Biochemist: The target is a DUF1330 domain-containing protein from Alphaproteobacteria, possibly one domain of a longer chain, and DUF marks a domain of unknown function. Its sequence: MAAYVIVDSHIKNLEGMQEYIDKVGATLQPHGGQPIIAGTNIEIVEGDWNPNRVVVVQFPSMDAAKAWYNSPAYQEILPIRTANTDDKVILVEGL
The binder is a 92-residue helical minibinder, and it starts as: SLSFRQRLMIIANAGPEEALRLARRYRDEARREAGRSPEGRAIYRQFRNVARRLERLLARGLSDEEFREKMANVLYEPQLARSAFRLAQAQQ

In silico complex, binder last:
């Protein structure tokens, strides 16, 4: 079963994100992470929520997604994202 | 000459209407070079998309603070896409 890391991204400091941008792709590849949605053209159909930029990264399994998140390579750059964003991140198992 | 990232940061630091003018200017400059390489065509499309998205944001009548917050993520996406493109080329 595939797994999905889903992000509602709220960047506070774009300049501070430069190293994260340069490195995050390389952290995904060993774990099979593949971005399949990334967009700011969002239409709220129903509900009182305020997504800004929605990202979906597909992984081969929940174990692969968790291994990526906990990897030394990703953990090294994770503080850059948390310092420069108010991102909301969830991990969801697919069907 | 200014790099792709430098141009996006100039847009990021501009006020809302200036940001749109800059995005359109960089789009038009990139269009004149788009026929020379796949990278040139990608840069043109990215500034075209930035310009369209900033135009939509301006039409919403957002406060300057809300505009700036939305714009940061609009400008983040093309940088991430370009980083992914360069990573793919390095692995050939």
């Amino acid at each position: 079963m595939a797994a999905y890391v889903i992000v509602d991204s709220h960047i506070k400091n774009l300049e501070g994100m430069q190293e994260y941008i340069d490195k995050v792709g390389a952290t995904l590849q060993p774990h099979g992470g593949q971005p399949i949605i990334a967009g700011t053209n969002i239409e709220i159909v129903e509900g009182d929520w305020n997504p800004n930029r929605v990202v979906v990264v597909q992984f081969p399994s929940m174990d692969a997604a968790k291994a990526w998140y906990n990897s030394p390579a990703y953990q090294e750059i994770l503080p850059i994202r948390t310092a420069n964003t108010d991102d909301k991140v969830i991990l969801v198992e697919g069907l | 000459s200014l790099s792709f990232r430098q141009r996006l940061m100039i847009i990021a630091n501009a006020g809302p209407e200036e940001a749109l003018r800059l995005a359109r200017r960089y789009r038009d400059e990139a269009r004149r070079e788009a026929g020379r390489s796949p990278e040139g065509r990608a840069i043109y499309r990215q500034f075209r998309n930035v310009a369209r998205r900033l135009e939509r944001l301006l039409a919403r009548g957002l406060s300057d603070e809300e505009f700036r917050e939305k714009m940061a993520n609009v400008l983040y996406e093309p940088q991430l896409a370009r980083s992914a493109f360069r990573l793919a080329q390095a692995q050939q």
Where on the target does it sit?

Structural biologist: Mostly on one target helix, from Leu14 to Gln29, whose exposed face offers Leu14, Met17, Ile21 and Gly25 alongside the polar Gln18 and Asp22. Around it lie the loop residues His10 to Lys12, Thr40 and Asn41, and Asn50 to Asn52, plus Ser9 and Arg53 on strands. The binder covers this mainly with its helix 4, helped by helix 1 and the C-terminal helix 5. Every structure and every change in binding we discuss is a model's prediction; none of it has been observed in an experiment.

Biochemist: Take the first mutant, Leu8Gln, in helix 1. Leu8 has no steady contact with the target. Does predicted binding rise?

Structural biologist: No, it is predicted to fall, and by a large margin, so the working design stays as it is. The model finds no placement of Gln8 that it trusts. Leu8 may matter to the binder's own packing, where a polar side chain would suit less well, but the contacts can't confirm that.

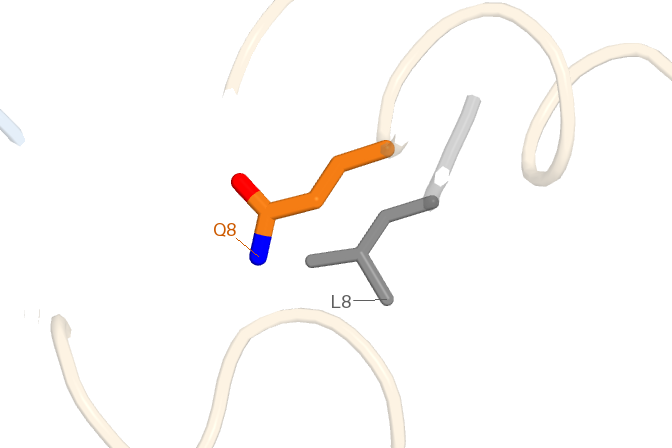
Close-up of Leu8Gln, with the old side chain gray and the new one orange; no target residue (blue) is close enough to be drawn. In every panel, a dashed line is a polar contact in that particular model; the text follows the consensus of the predictions, so the two can differ.

Biochemist: Next along helix 1 is Met9Lys. Met9 lies against the target's Leu14 and Glu15. For my report I need a short answer: what is the expected effect on binding?

Structural biologist: Expected to diminish it, strongly. The mutation is dropped. Lys9 has no reliable modelled position, so its contacts can't be read. A likely reason is that a charged side chain replaces a greasy one beside Leu14.

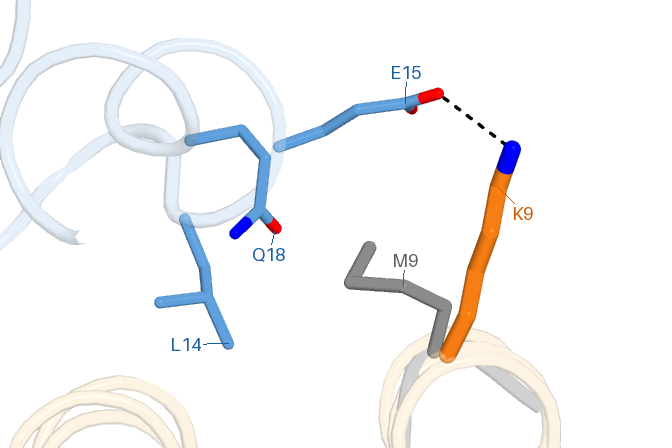
Close-up of Met9Lys, with the target's Leu14, Glu15 and Gln18.

Biochemist: Now helix 4, with Ala72Thr. Ala72 is a small residue resting on the target's Ile11. In the computational model, does the mutation tighten or loosen the complex?

Structural biologist: It loosens the modelled complex, plainly though not drastically, and Ala72 stays. Again the new side chain isn't placed with confidence. Threonine is larger and more polar than alanine, which probably suits the spot beside Ile11 less well.

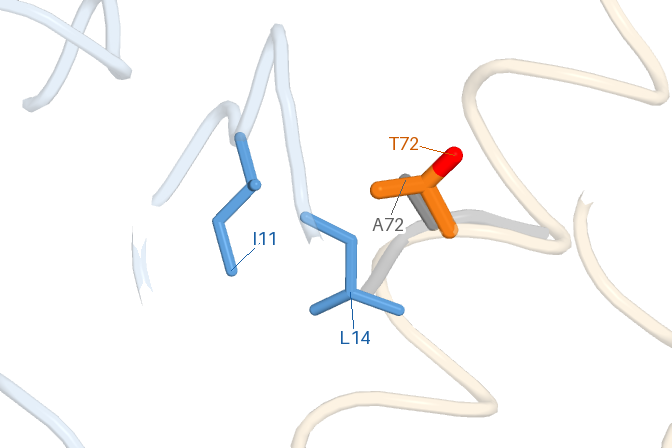
Close-up of Ala72Thr, with the target's Ile11 and Leu14.

Biochemist: In helix 5, consider Leu87Phe. Leu87 touches the target's Gly25, Ala26 and Gln29. Is binding predicted to rise?

Structural biologist: No, it is predicted to fall, so Leu87 is kept. Phe87 still meets Ala26 and Gln29 but no longer Gly25. Elsewhere, the binder's Glu77 gains a contact with the target's Ala38, while Met9 loses Glu15. Perhaps the bulky ring fits this surface less well than leucine does.

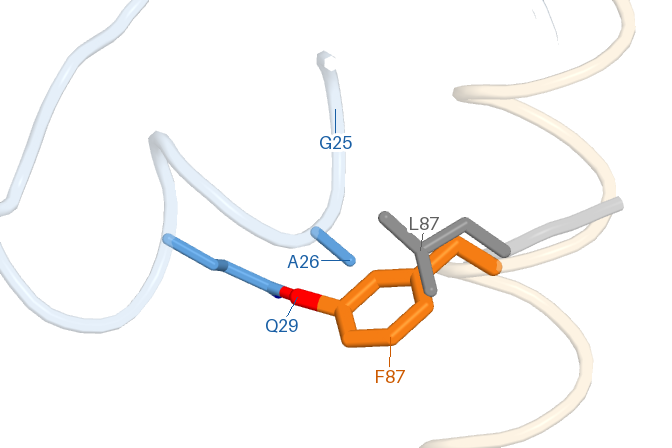
Close-up of Leu87Phe, with the target's Gly25, Ala26 and Gln29.

Biochemist: Back in helix 4, Gln79Met. Gln79 hydrogen-bonds to the target's Gln18 and leans on Ile21. What effect on binding should I report as expected?

Structural biologist: Expected to enhance it, so Gln79Met is carried forward into the working design. Met79 gives up the hydrogen bond and lies against both Leu14 and Ile21. Some neighbouring contacts go too: Arg5 against Gln18, Ala72 against Ile11, and one hydrogen bond from Asn73 to the backbone of Ser9. The likely gain is a nonpolar side chain facing two nonpolar target residues.

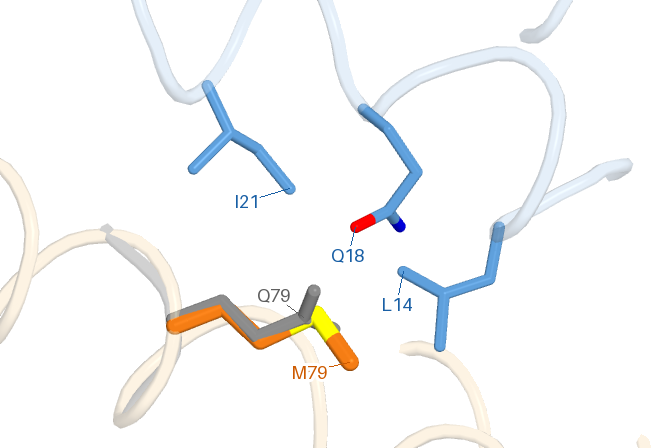
Close-up of Gln79Met, with the target's Leu14, Gln18 and Ile21.

Biochemist: Near the C-terminus there is Gln91Asn. Gln91 hydrogen-bonds to the target's Gln29. Does the model tighten or loosen the complex?

Structural biologist: It tightens the modelled complex, and Gln91Asn joins the working design. Yet Asn91 has no steady contact with the target. The surroundings shift: Asn73 now meets the target's Arg53, the backbone of Ala84 hydrogen-bonds to Asp22, and Phe85 reaches Gly25. In exchange, Leu87 leaves Gly25, Ser83 loses its hydrogen bond to the backbone of Ile21, and the binder's own Arg53 loses one to Thr40. That mixture doesn't clearly explain the gain.

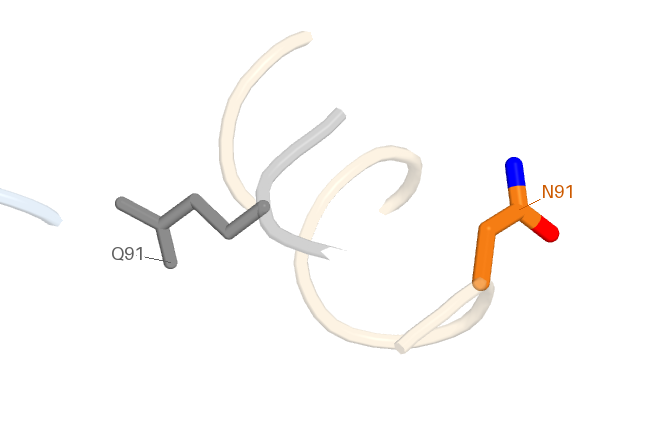
Close-up of Gln91Asn, with the old binder laid onto the new pose; no target residue is close enough to be drawn.

Biochemist: At the start of helix 4 is Lys70Arg. Lys70 hydrogen-bonds to the target's Asn52. Does predicted binding rise?

Structural biologist: Yes, it is predicted to rise, and Lys70Arg is carried forward. Arg70 hydrogen-bonds to the side chains of Asn50 and Asn52 and to the backbone of Pro51, and Asn73 now also rests against Asn52. Arginine keeps the positive charge and can form more hydrogen bonds than lysine, which probably suits this polar loop.

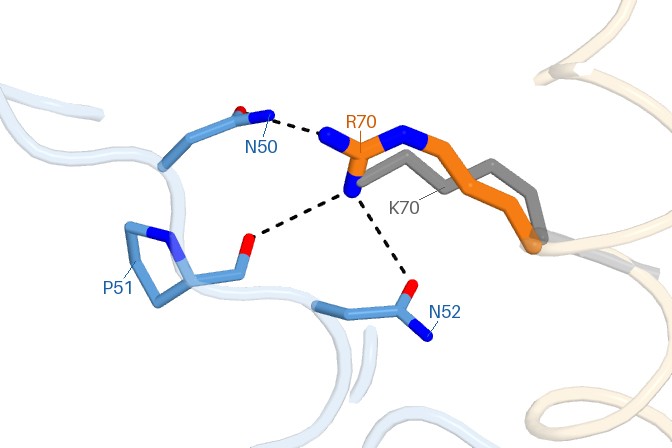
Close-up of Lys70Arg, with the target's Asn50, Pro51 and Asn52.

Biochemist: Then Glu77Asn, also in helix 4. Glu77 makes only slight contact with the target's Arg53. In brief, what is the expected effect on binding?

Structural biologist: Expected to diminish it, by a lot, so Glu77 stays. Oddly, Asn77 shows more contacts: hydrogen bonds to Arg53 and to the backbone of Ala38, while Arg70 also presses on Asn52. One possible cost is the loss of a negative charge near the positive Arg53, but the contacts alone would not forecast this drop.

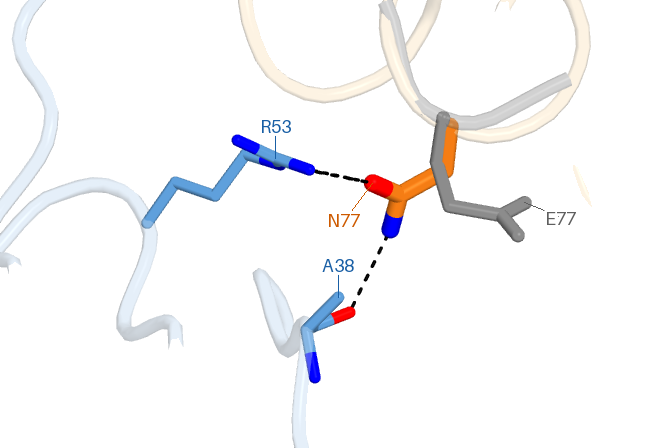
Close-up of Glu77Asn, with the target's Ala38 and Arg53.

Biochemist: Next door, Tyr76Gly. In the working design Tyr76 covers the target's Ile11, Leu14, Ile21 and Arg53. Does the mutation tighten or loosen the modelled complex?

Structural biologist: It loosens it severely, and Tyr76 is retained. Gly76 only grazes Ile11 and Leu14. Arg70 loses its hydrogen bonds to Asn50 and Asn52, and Asn73 loses one to the backbone of Ser9. A few contacts appear: the binder's Arg53 with Thr40, Asn73 with His10, and Phe85 with Pro35. The simplest reading is that removing a large aromatic side chain leaves the middle of the interface poorly filled.

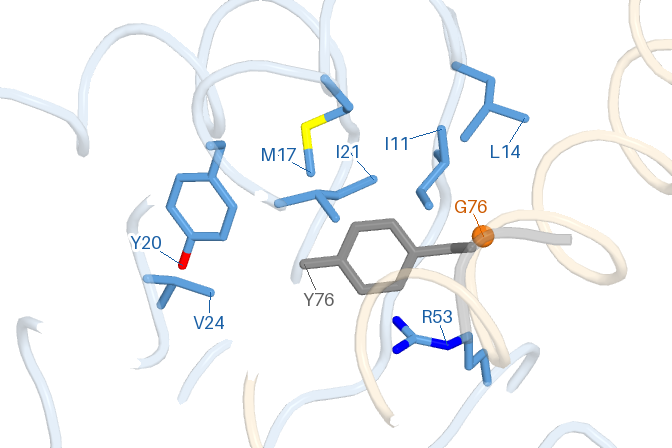
Close-up of Tyr76Gly, with target residues including Ile11, Leu14, Met17, Ile21 and Arg53.

Biochemist: In helix 5, Ala84Phe. Ala84 contributes a hydrogen bond from its backbone to the target's Asp22. Is binding predicted to rise?

Structural biologist: No, it is predicted to stay about flat, so the working design is unchanged. Phe84 lies against Val24, Gly25 and Pro35, and Leu87 gains Gln29, but the backbone hydrogen bond to Asp22 is gone. The new nonpolar contact may simply offset that loss.

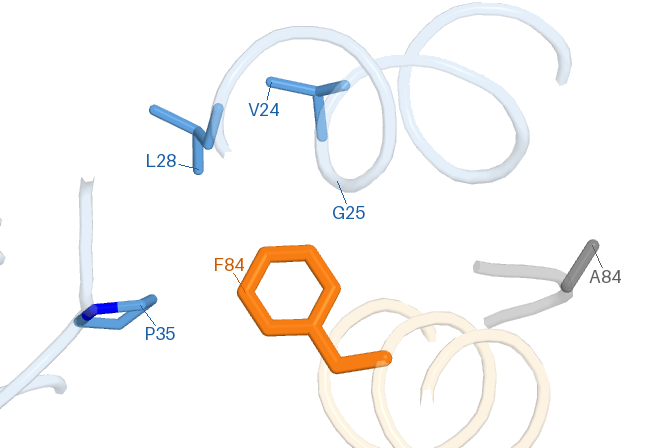
Close-up of Ala84Phe, with the old binder laid onto the new pose and the target's Val24, Gly25, Leu28 and Pro35.

Biochemist: Glu66Asn sits at the start of helix 4, where Glu66 just brushes the target's Asn50. What should my report give as the expected effect?

Structural biologist: A strongly diminished binding is expected, and Glu66 remains. Asn66 has no steady contact with the target, while Arg5 gains one with Gln18. Losing so faint a touch doesn't account for so large a predicted drop.

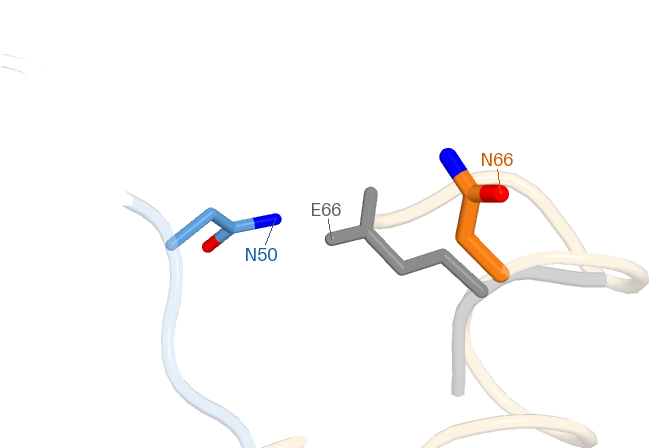
Close-up of Glu66Asn, with the target's Asn50.

Biochemist: Val74Ile is a subtle one in helix 4. Val74 rests on the target's Thr40. Tighter or looser in the model?

Structural biologist: Looser, by a plain margin, so Val74 stays. Ile74 still sits against Thr40, and Leu87 picks up Gln29, but Leu80 loses Ile21. The slightly larger side chain may disturb the fit nearby.

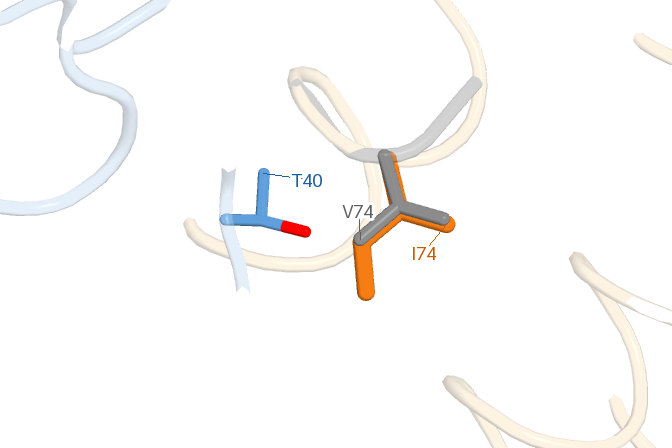
Close-up of Val74Ile, with the target's Thr40.

Biochemist: Arg60Lys is in helix 3, where Arg60 has no steady contact with the target. Does predicted binding rise?

Structural biologist: No, it is predicted to hold about level, and Arg60 is kept. Lys60 doesn't contact the target either. The swap preserves the positive charge away from the interface, so little change is unsurprising.

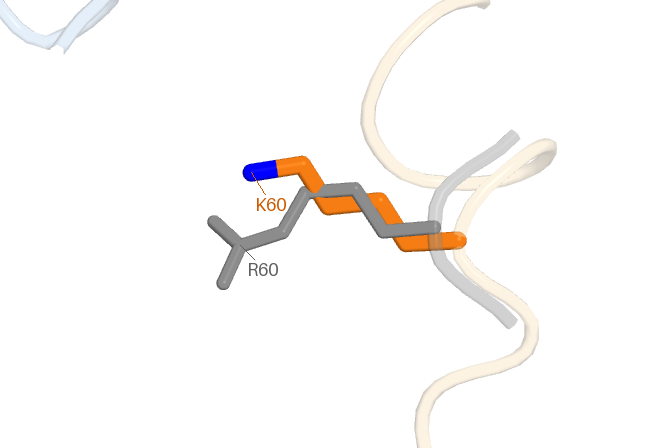
Close-up of Arg60Lys; no target residue is close enough to be drawn.

Biochemist: Leu80Thr returns us to helix 4. Leu80 lies against the target's Ile21. What is the expected effect on binding, in short?

Structural biologist: Expected to diminish it greatly, so Leu80 stays. Thr80 only skims Ile21. Ser83 also loses Ile21, and Arg5 loses its hydrogen bond to Gln18, though Met79 gains contact with Gln18. Threonine is smaller and more polar, and so probably a poorer partner for isoleucine.

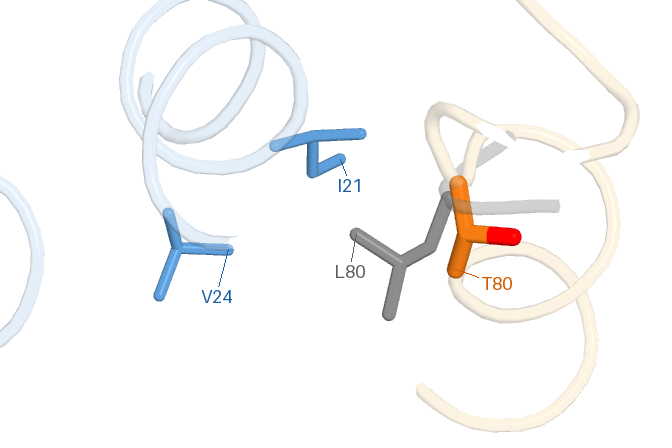
Close-up of Leu80Thr, with the target's Ile21 and Val24.

Biochemist: Position 84 again, now as Ala84Gln, starting from that same backbone hydrogen bond to Asp22. Does the model tighten or loosen the complex?

Structural biologist: It loosens the modelled complex, and Ala84 is kept. Gln84 has no steady contact with the target, and Leu80 loses Ile21. Both replacements here lose the hydrogen bond to Asp22, but Phe84 gains nonpolar contacts and Gln84 gains none, which may be why only glutamine is predicted to do worse.

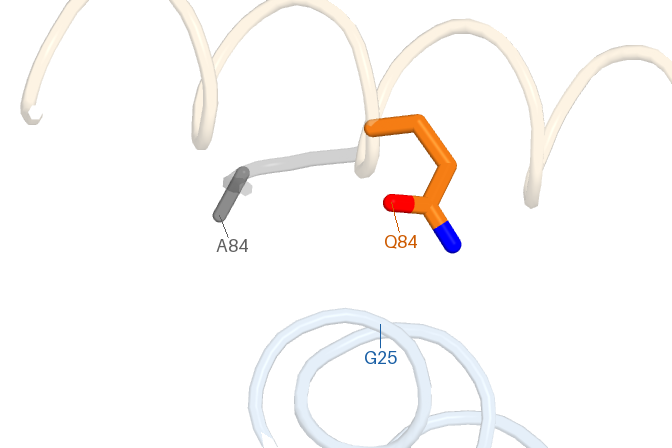
Close-up of Ala84Gln, with the old binder laid onto the new pose and the target's Gly25.

Biochemist: Position 70 also comes back, as Arg70Ser. Arg70 hydrogen-bonds to Asn50, Asn52 and the backbone of Pro51. Is binding predicted to rise?

Structural biologist: No, a large fall is predicted, and Arg70 stays. Ser70 has no steady contact with the target. It is short and uncharged, so it probably can't replace what arginine does at this loop.

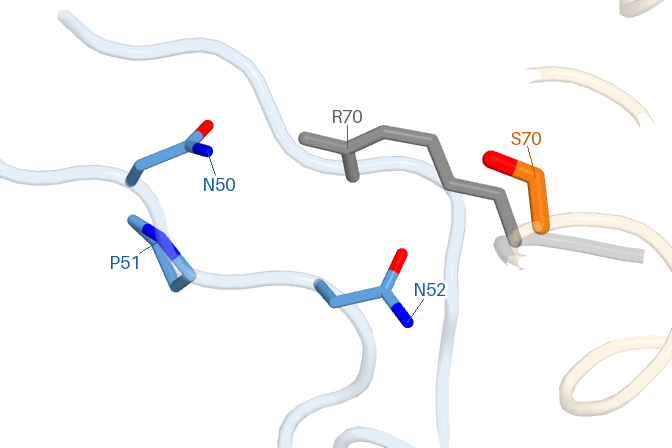
Close-up of Arg70Ser, with the target's Asn50, Pro51 and Asn52.

Biochemist: And position 9, as Met9His. Met9 still covers Leu14 and Glu15. What effect on binding is expected?

Structural biologist: A strongly diminishing one, so Met9 remains. His9 keeps Glu15 and adds a hydrogen bond to Gln18, but loses Leu14, and Ser83 loses Ile21. As with lysine, a more polar side chain seems a poor substitute beside Leu14.

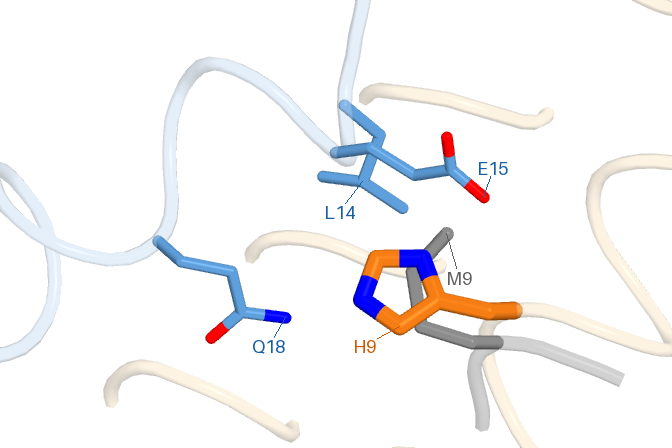
Close-up of Met9His, with the target's Leu14, Glu15 and Gln18.

Biochemist: Asn73Arg, in helix 4, alters a busy residue. Asn73 hydrogen-bonds to Ser9, Asn52 and the backbone of Ser9 and Ile11, and it touches Ile11, Asn52 and Arg53. Tighter or looser?

Structural biologist: Much looser in the model, so Asn73 stays. Arg73 has no dependable position. It is larger, and its positive charge would come near the target's own Arg53, so both size and charge probably count against it.

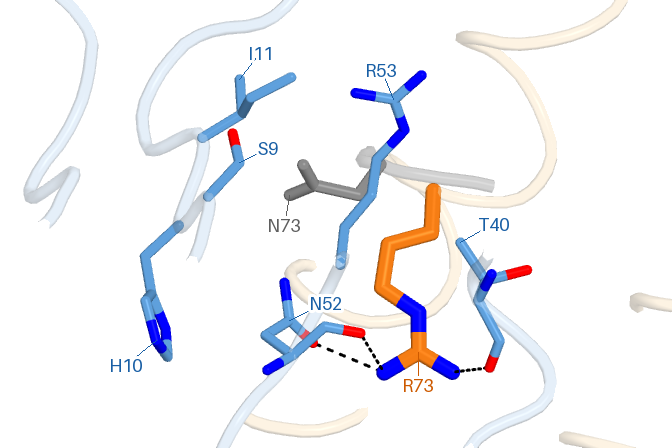
Close-up of Asn73Arg, with target residues including Ser9, Ile11, Thr40, Asn52 and Arg53.

Biochemist: Glu77Val revisits the residue that lightly touches Arg53. Does predicted binding rise?

Structural biologist: No, it is predicted to fall, though less severely than with asparagine, and Glu77 is kept. Val77 makes faint contact with Ala38 and Arg53. Leu87 gains Gln29, but Asn73 loses hydrogen bonds to Asn52 and the backbone of Ser9, and Leu80 loses Ile21. Both replacements remove the negative charge near Arg53, so that charge may matter.

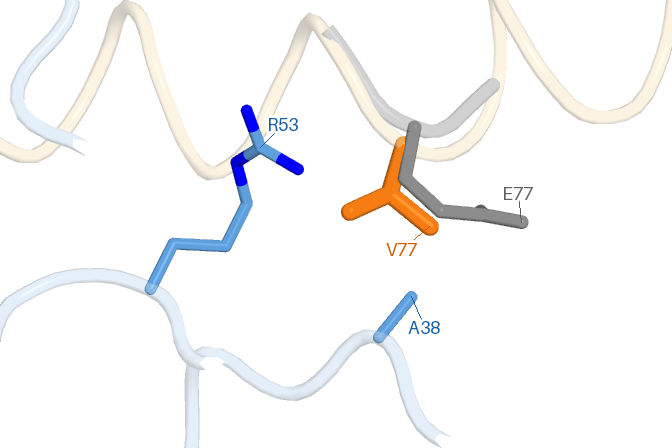
Close-up of Glu77Val, with the target's Ala38 and Arg53.

Biochemist: So which design is best overall?

Structural biologist: The one carrying Gln79Met, Gln91Asn and Lys70Arg, predicted to bind far better than the start. Its sequence: SLSFRQRLMIIANAGPEEALRLARRYRDEARREAGRSPEGRAIYRQFRNVARRLERLLARGLSDEEFRERMANVLYEPMLARSAFRLAQANQ

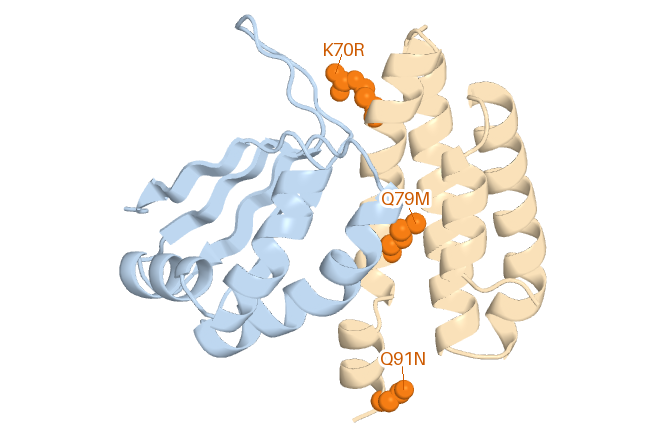
The whole final complex, target pale blue and binder pale orange, with the side chains that differ from the start as orange spheres.

Biochemist: What, then, does this target want from a binder?

Structural biologist: The predictions favor a nonpolar core against the target's helix. Met9, Leu75, Tyr76, Met79 and Leu80 cover Leu14 and Ile21, with Tyr76 reaching Ile11 and Arg53 as well. Position 9 tolerates neither lysine nor histidine in the model, position 80 does poorly with threonine, and position 76 needs far more than glycine. Position 79 does better with methionine than with glutamine, even at the cost of a hydrogen bond.

Biochemist: And around that core?

Structural biologist: A long, positive side chain at 70 for the Asn50 to Asn52 loop: arginine is predicted to beat lysine, and serine fails badly. Asparagine at 73 serves Ser9, Ile11 and Asn52, and arginine there is strongly disfavored. Keep 72 small beside Ile11, and keep valine at 74, since even isoleucine is predicted to cost something. Arg5 pairs with Asp22 and Glu69 with Lys12, though neither was varied.

Biochemist: Where should I be more cautious?

Structural biologist: At helix 5 and the quieter positions. Leucine is favored over phenylalanine at 87. At 84, alanine and phenylalanine come out about even, and glutamine worse. Glutamate is favored at 66 and 77 despite slight contacts, and leucine at 8 despite none, so a residue that hardly meets the target isn't automatically free to change. The benefit of asparagine at 91 remains unexplained. Above all, avoid polar or charged side chains against Leu14 and Ile21, and don't count new hydrogen bonds as proof of better binding: Glu77Asn and Met9His both gain them and are still predicted to be much weaker.